# An antibody Fv against a RelE/StbE family toxin

The surface this antibody covers on its target, a bacterial RelE/StbE family addiction module toxin, has three parts: the N-terminal strand, a helix with the loop that follows it, and a turn rich in aspartate.

Target sequence: MLIIESKRFTDELNSICDFIAKDSINRAIAFQQELKSKLDNIAFMPYLNRKSIKFNDENIRDFIFKGYVIPYLIDDDKIVILGIYKRNLWNK

Starting design: VH: EVQLVQSGAEVKKPGSSVKVSCKASGGTFSNFVISWVRQAPGQGLEWMGGIIPRSGAANYAQKFQGRVTITADESTSTAYMELSSLRSEDTAVYYCARKSVWEFEGTELVISWGQGTLVTVSS VL: NFMLTQPHSVSESPGKTVTISCTRSSGSIGRRYVKWYQQRPGSAPTTVIYRNDERLSGVPDRFSGSIDSSSNSASLTISGLKTEDEADYYCQSKDDNGEYKVFGGGTKLTVL

In silico complex, binder last:
Amino acid sequence: MLIIESKRFTDELNSICDFIAKDSINRAIAFQQELKSKLDNIAFMPYLNRKSIKFNDENIRDFIFKGYVIPYLIDDDKIVILGIYKRNLWNK
Amino acid sequence: EVQLVQSGAEVKKPGSSVKVSCKASGGTFSNFVISWVRQAPGQGLEWMGGIIPRSGAANYAQKFQGRVTITADESTSTAYMELSSLRSEDTAVYYCARKSVWEFEGTELVISWGQGTLVTVSS
Amino acid sequence: NFMLTQPHSVSESPGKTVTISCTRSSGSIGRRYVKWYQQRPGSAPTTVIYRNDERLSGVPDRFSGSIDSSSNSASLTISGLKTEDEADYYCQSKDDNGEYKVFGGGTKLTVL
Repeated sequence: MLIIESKRFTDELNSICDFIAKDSINRAIAFQQELKSKLDNIAFMPYLNRKSIKFNDENIRDFIFKGYVIPYLIDDDKIVILGIYKRNLWNK
Repeated sequence: EVQLVQSGAEVKKPGSSVKVSCKASGGTFSNFVISWVRQAPGQGLEWMGGIIPRSGAANYAQKFQGRVTITADESTSTAYMELSSLRSEDTAVYYCARKSVWEFEGTELVISWGQGTLVTVSS
Repeated sequence: NFMLTQPHSVSESPGKTVTISCTRSSGSIGRRYVKWYQQRPGSAPTTVIYRNDERLSGVPDRFSGSIDSSSNSASLTISGLKTEDEADYYCQSKDDNGEYKVFGGGTKLTVL
């Protein structure tokens, strides 16, 4: 399936990476690269990850990465990455 | 124009293996799914599996699970399909195809096909 | 775990319109996108329709795709038939989880 980044995800990821970059620019780059590499799997197995805690919808799943939750929507032949947040901080 | 160039035709004996290559010219290889599809003589298209070269993530049709291995080398923009324990019914033209895996809003989808590789399995 | 059924062959005269059906045996046709491929004799397939009804760049507007939920089918319609349209046509979709691709059996189009 095709993976689509929402604007919300892009903005939230940029904020997280800006925070990491205050400590190390190389660690911020590695964080982004590793995240995308692991998210590639959902293109092949969209339902592998658990149903989202914050949504009551079989087509919204949560991917967990380094203490972050990445909700995504499965829709036809595409997957929309909805956001990225630390547990208990994300609002719908 | 981005082209997928596949390796040449092969003649194989039953029980052997074949490894077909698929090289992309131009563009990035990392943001793509490379799929493999075969077509027996006079028959339809059959999906075998695919890979995302960036991550090495691969998926296989259940019919081929355990006999097919799909790999990629991002540095050479080349994907490979290896089919083992060949039988006469594996005689087919094998195609690779390339599709974008990640897209930003408004990005045009890229789809291209290789020229095909004839694999003949005979005694 | 499902099949896509196409007519084995269709034929029609130049300038006319033909419709090629693609019927899904189980699960909803509308749940996953249908793609259409054209394969001329001796050539690799090319993609003509993506996401049910979206033509790829360079595909003539006389090619159109549609979905019919009531018959659980997709259709490829080619108007103003030309002799170069003579080819095999395949539909393709995915299982309900989007993991496995399935092709239809193919339809041979003859332009008489």

Numbering runs sequentially along each chain rather than by an antibody scheme. Antibody residues are marked heavy-chain or light-chain, and all others are the target's. At the start, CDR-H3 lies along the strand at Ile3, CDR-H2 covers the helix around Asp40 and Phe44, and the light chain faces Tyr47, Asp76 and Asp77.

All structures and binding outcomes here are predictions from a modeled interface, not measurements.

## 1. Heavy-chain F104Y

Heavy-chain Phe104, in CDR-H3, rests against Glu5. Against the target, F104Y makes for an essentially unchanged binder in the prediction. Tyrosine keeps the same contact, and its hydroxyl appears to add little. The starting design stays.

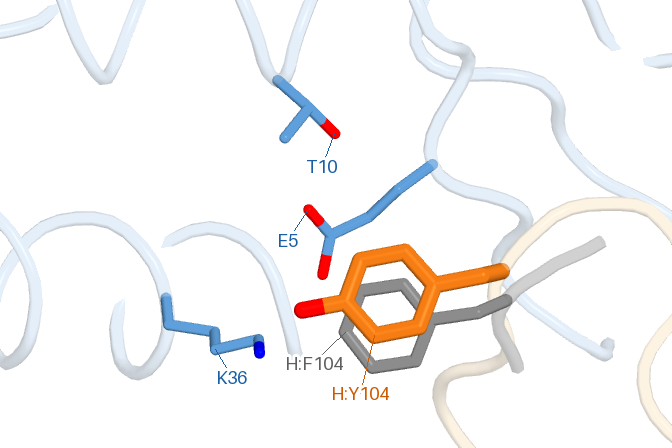
Heavy-chain F104Y near Glu5, Thr10 and Lys36, with the old side chain gray, the new one orange and target residues blue. In every panel, a dashed line is a polar contact in that particular model; the text counts only contacts that most of the models share.

## 2. Heavy-chain E103D

Heavy-chain Glu103 touches Leu2 and forms a backbone hydrogen bond with Ile3. The predicted consequence of E103D is greatly weakened binding. No reliable pose emerges, but aspartate is shorter and less suited to extended strands, so it may disturb the backbone pairing.

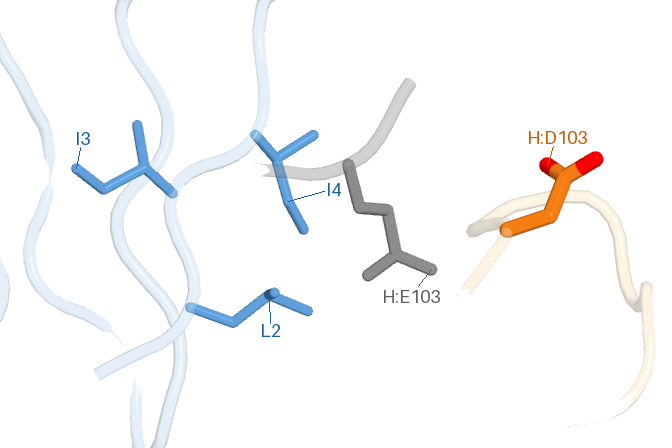
Heavy-chain E103D laid onto the earlier design's pose, with Leu2, Ile3 and Ile4.

## 3. Light-chain Y33S

Light-chain Tyr33, in CDR-L1, lies against Asp76 and Asp77. Y33S is predicted to strongly favor complex formation and is carried forward. Serine still touches Asp77 and adds a backbone-to-backbone hydrogen bond with Asp76. Light-chain Arg51 gains a salt bridge to Asp77, while light-chain Lys94 loses its own. Removing the bulky ring probably lets the loop settle against the acidic turn.

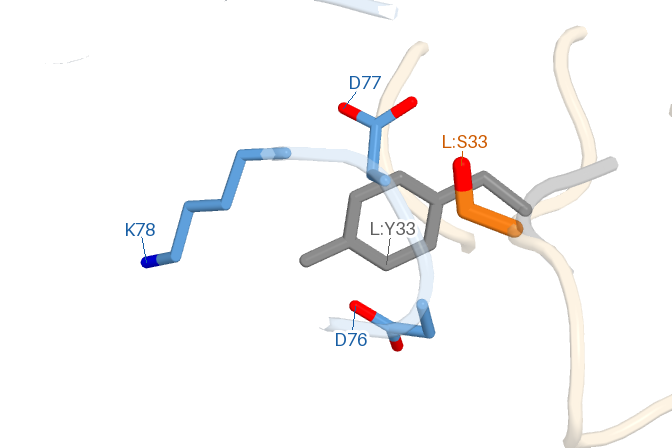
Light-chain Y33S with Asp76, Asp77 and Lys78.

## 4. Light-chain R32D

Light-chain Arg32 now hydrogen-bonds to Tyr47 and the backbone of Asp75. Against the target, R32D makes for a far worse predicted binder than the best design so far. The variant cannot be placed with confidence. Aspartate lacks arginine's hydrogen-bond donors and is plausibly repelled by the acidic turn.

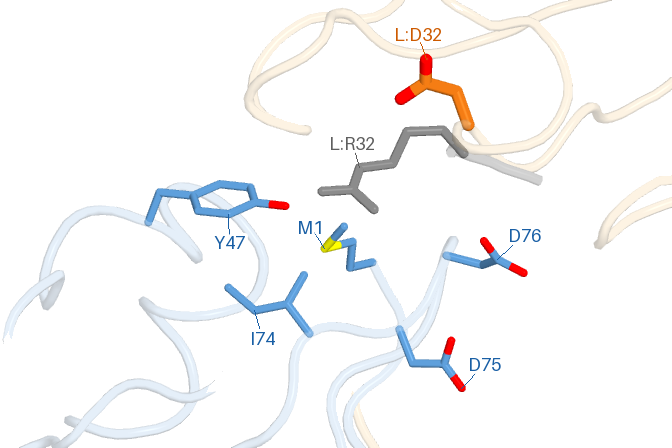
Light-chain R32D with Met1, Tyr47, Ile74, Asp75 and Asp76.

## 5. Heavy-chain S100P

Heavy-chain Ser100, in CDR-H3, only grazes Leu2. The computed consequence of S100P is strengthened binding, and the edit is kept. Proline is just as peripheral, so direct contact does not explain the gain. Elsewhere, light-chain Tyr50 and Lys94 gain polar bonds to Asp77, while some packing against Leu2 and Ile4 is lost. Proline may stiffen the loop just before it pairs with the target strand.

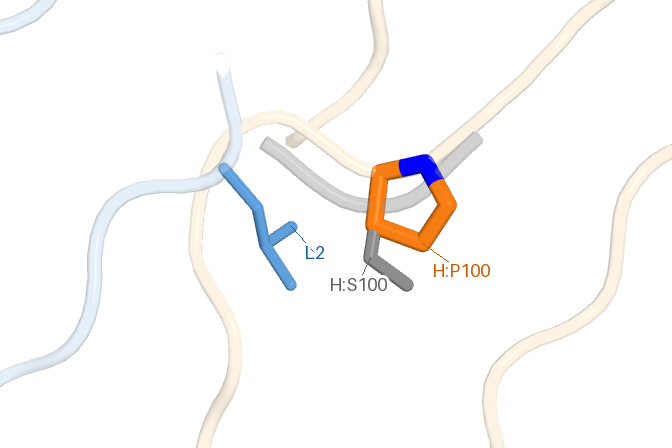
Heavy-chain S100P beside Leu2.

## 6. Light-chain G98N

Light-chain Gly98, in CDR-L3, brushes Met1, Ala43, Phe44 and Pro46. G98N is expected to disfavor complex formation. Asparagine contacts Met1 and Pro46, but other light-chain residues lose hydrogen bonds to Tyr47, Asp75 and Asp77. A side chain here may push its neighbors out of position.

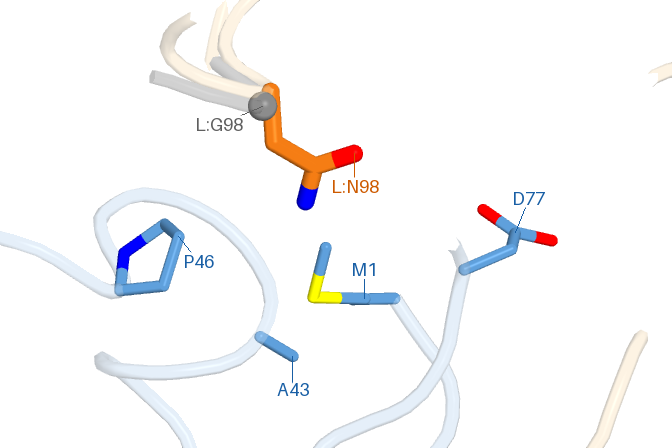
Light-chain G98N with Met1, Ala43, Pro46 and Asp77.

## 7. Heavy-chain W102Y + light-chain K35N

Heavy-chain Trp102 sits among Ile3, Glu5, Lys36, Leu39 and Ile81 and hydrogen-bonds to Asp40. Light-chain Lys35 forms a salt bridge with Asp77. Against the target, W102Y + K35N makes for a worse binder in the model. Tyrosine retains Ile3, Glu5 and Asp40 but loses the rest, and asparagine finds no lasting partner. Reduced packing, the missing charge pair or both could be responsible.

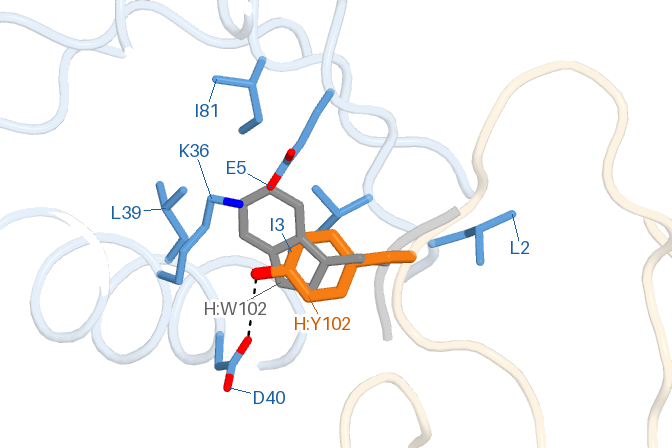
Heavy-chain W102Y with Ile3, Glu5, Lys36, Leu39, Asp40 and Ile81.

## 8. Heavy-chain R54P

Heavy-chain Arg54, in CDR-H2, forms a salt bridge with Asp40. The modeled consequence of R54P is weakened binding. Proline makes no persistent contact, and losing the charge pair on the helix is the simplest explanation.

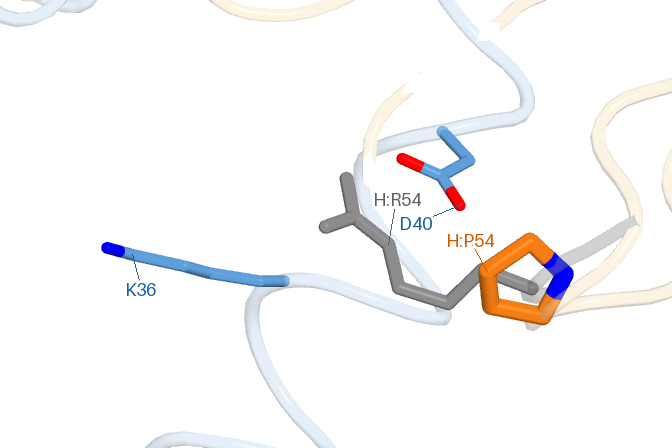
Heavy-chain R54P with Lys36 and Asp40.

## 9. Heavy-chain S55P

Heavy-chain Ser55 lies against Ser37 and Asp40. S55P is predicted to strongly disfavor complex formation. There is no trustworthy pose to inspect. Proline removes a backbone NH and restricts backbone angles, which may distort this turn of CDR-H2 even though it suits heavy-chain position 100.

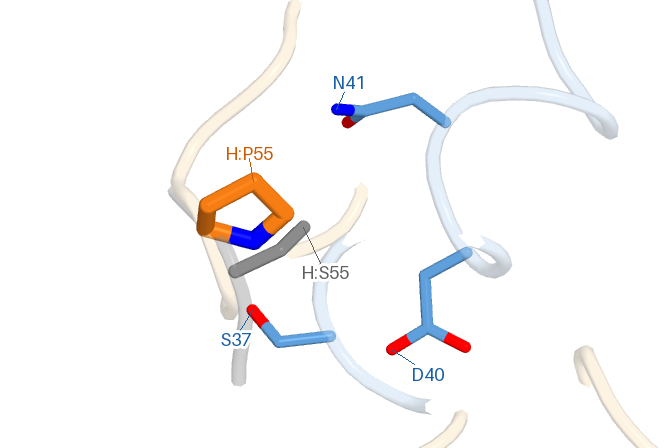
Heavy-chain S55P with Ser37, Asp40 and Asn41.

## 10. Heavy-chain E103V + F104Y

In the best design so far, heavy-chain Glu103 touches Leu2 and Ile4 and pairs with the Ile3 backbone, while heavy-chain Phe104 skims Glu5 and Lys36. Against the target, E103V + F104Y makes for a better predicted binder, and both edits are carried forward.

Valine keeps the Leu2 contact and extends the backbone pairing to Glu5, against which tyrosine also rests. Valine's branched, nonpolar side chain favors strand geometry, a plausible reason for the gain. The neutral result for F104Y alone also points toward valine, although that trial uses an earlier background.

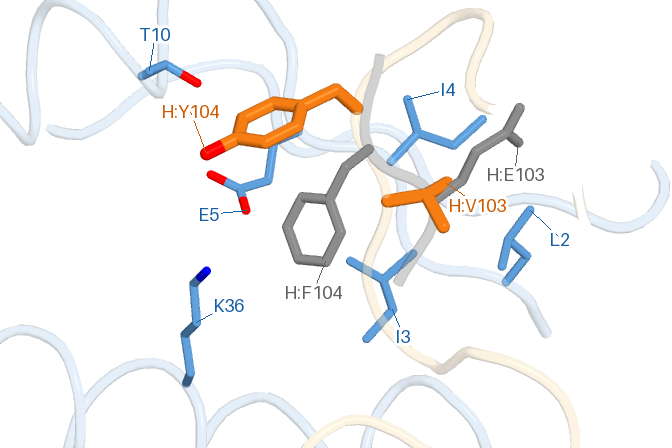
Heavy-chain E103V + F104Y with Leu2 through Glu5, Thr10 and Lys36.

## 11. Light-chain R32G

Light-chain Arg32 touches Met1 and hydrogen-bonds to Tyr47 and the Asp75 backbone. The predicted consequence of R32G is greatly weakened binding. Glycine holds none of these contacts, and neighboring light-chain Ser33 loses its hydrogen bonds to Asp76 and Asp77. Since glycine and aspartate both fare badly, arginine's own interactions probably matter, beyond any repulsion of an acid.

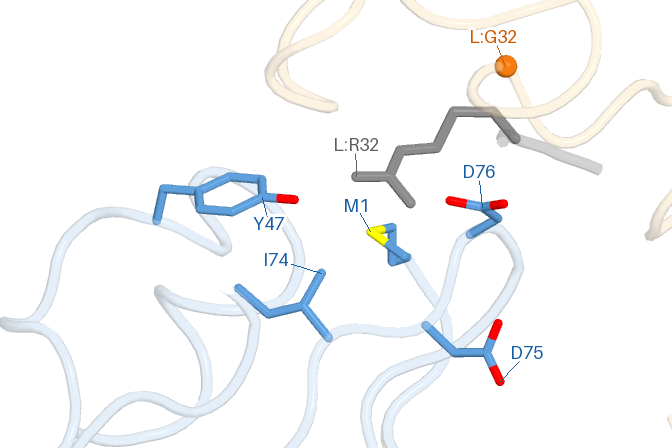
Light-chain R32G with Met1, Tyr47, Ile74, Asp75 and Asp76.

## 12. Heavy-chain W102Y + light-chain S33N

Heavy-chain Trp102 bridges the target's strand and helix, while light-chain Ser33 hydrogen-bonds to Asp77 and the Asp76 backbone. W102Y + S33N is expected to disfavor complex formation. Tyrosine bonds to Asp40 but again misses Leu39 and Ile81. Asparagine touches both aspartates without serine's hydrogen bonds. One replacement may be too small and the other too large, but their effects cannot be separated.

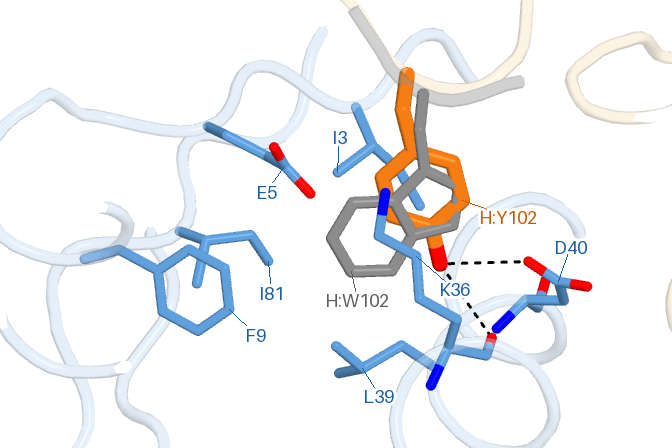
Heavy-chain W102Y with Ile3, Glu5, Phe9, Lys36, Leu39, Asp40 and Ile81.

## 13. Light-chain N97Y

Light-chain Asn97, in CDR-L3, leans on Tyr47. Against the target, N97Y makes for a binder of about the same predicted strength and is not kept. The larger ring meets the same partner, apparently with room to spare but little to gain.

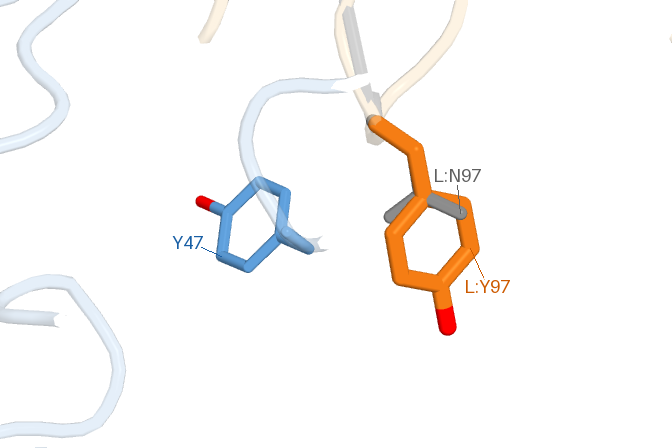
Light-chain N97Y beside Tyr47.

## 14. Heavy-chain V103F + light-chain R32G

Heavy-chain Val103 touches Leu2 and pairs with Ile3 and Glu5, while light-chain Arg32 engages Met1, Tyr47 and Asp75. The computed consequence of V103F + R32G is weakened binding. Phenylalanine keeps Leu2 and Ile3 but loses the backbone bond to Glu5, and glycine holds no stable contact. R32G could account for the decline by itself. The contacts do not clearly explain why the pair costs less than that edit alone.

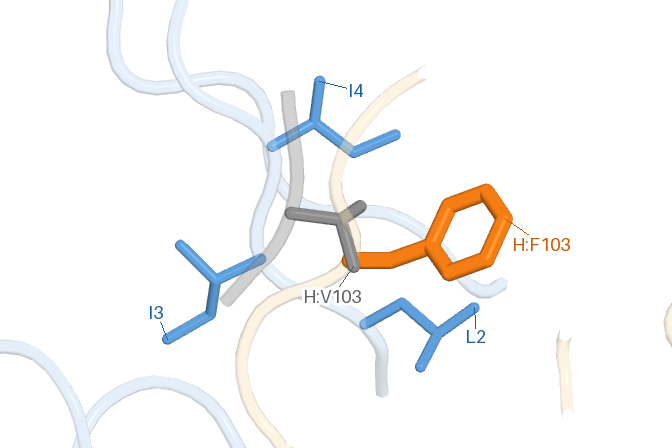
Heavy-chain V103F with Leu2, Ile3 and Ile4.

## 15. Light-chain R31D

Light-chain Arg31, in CDR-L1, hydrogen-bonds to Tyr47. R31D is predicted to disfavor complex formation. Aspartate gives up that bond and only grazes Asp76, while light-chain Arg32 and Ser33 lose their bonds to the backbone of the acidic turn. Repulsion between like charges may ease the loop away.

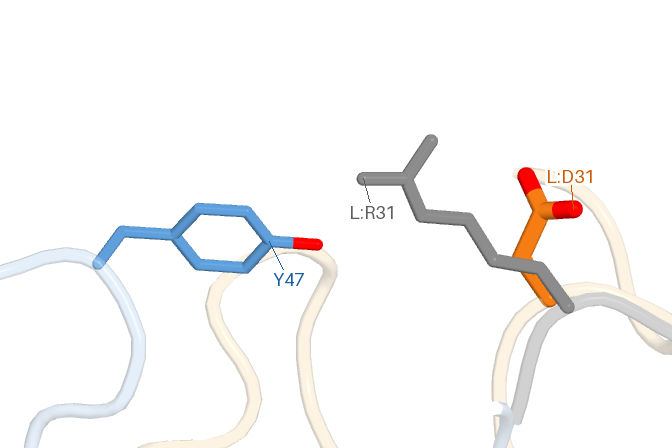
Light-chain R31D beside Tyr47.

## 16. Heavy-chain I51V

Heavy-chain Ile51, in CDR-H2, has only glancing contact with Phe44. The modeled consequence of I51V is preserved binding. Valine is equally marginal, so the missing methyl group probably matters little. The best design so far stays.

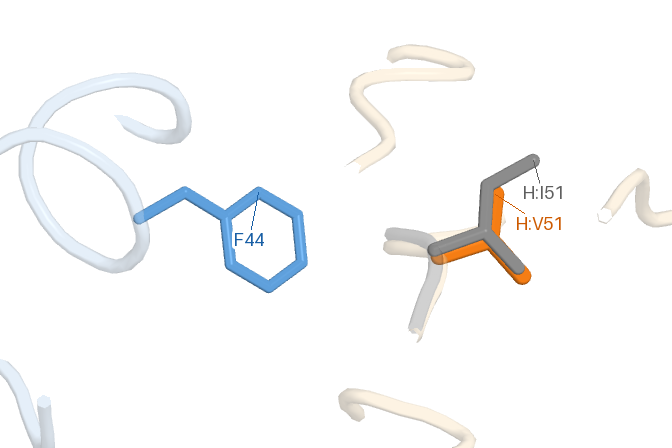
Heavy-chain I51V beside Phe44.

## What the target asks of a binder

The best design overall carries light-chain Y33S and heavy-chain S100P + E103V + F104Y. It is predicted to bind far better than the start, and its interface is modeled with confidence.

Final design: VH: EVQLVQSGAEVKKPGSSVKVSCKASGGTFSNFVISWVRQAPGQGLEWMGGIIPRSGAANYAQKFQGRVTITADESTSTAYMELSSLRSEDTAVYYCARKPVWVYEGTELVISWGQGTLVTVSS VL: NFMLTQPHSVSESPGKTVTISCTRSSGSIGRRSVKWYQQRPGSAPTTVIYRNDERLSGVPDRFSGSIDSSSNSASLTISGLKTEDEADYYCQSKDDNGEYKVFGGGTKLTVL

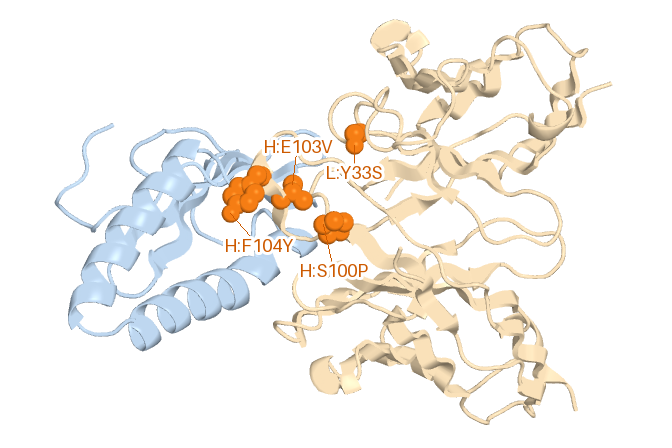
The final complex, with the target pale blue, the binder pale orange and side chains that differ from the start as orange spheres.

Along the target's N-terminal strand, the predictions favor a CDR-H3 suited to backbone pairing, with proline at heavy-chain position 100, valine at 103 and an aromatic ring at 104. Heavy-chain Trp102 reaches Leu39 and Ile81 where tyrosine does not, although tyrosine is tried only alongside other edits.

On the helix, they favor positively charged heavy-chain Arg54 and small, polar heavy-chain Ser55 at Asp40, with neighboring residues covering Phe44. Around Tyr47 and the acidic turn, they favor arginines at light-chain positions 31 and 32 and a compact serine at 33, while light-chain Lys35 and Lys94 pair with Asp77.

The predictions argue against aspartate at light-chain positions 31 and 32 or heavy-chain position 103, and against proline at heavy-chain positions 54 and 55. They also disfavor stripping the side chain from light-chain Arg32 or enlarging light-chain Gly98 to asparagine.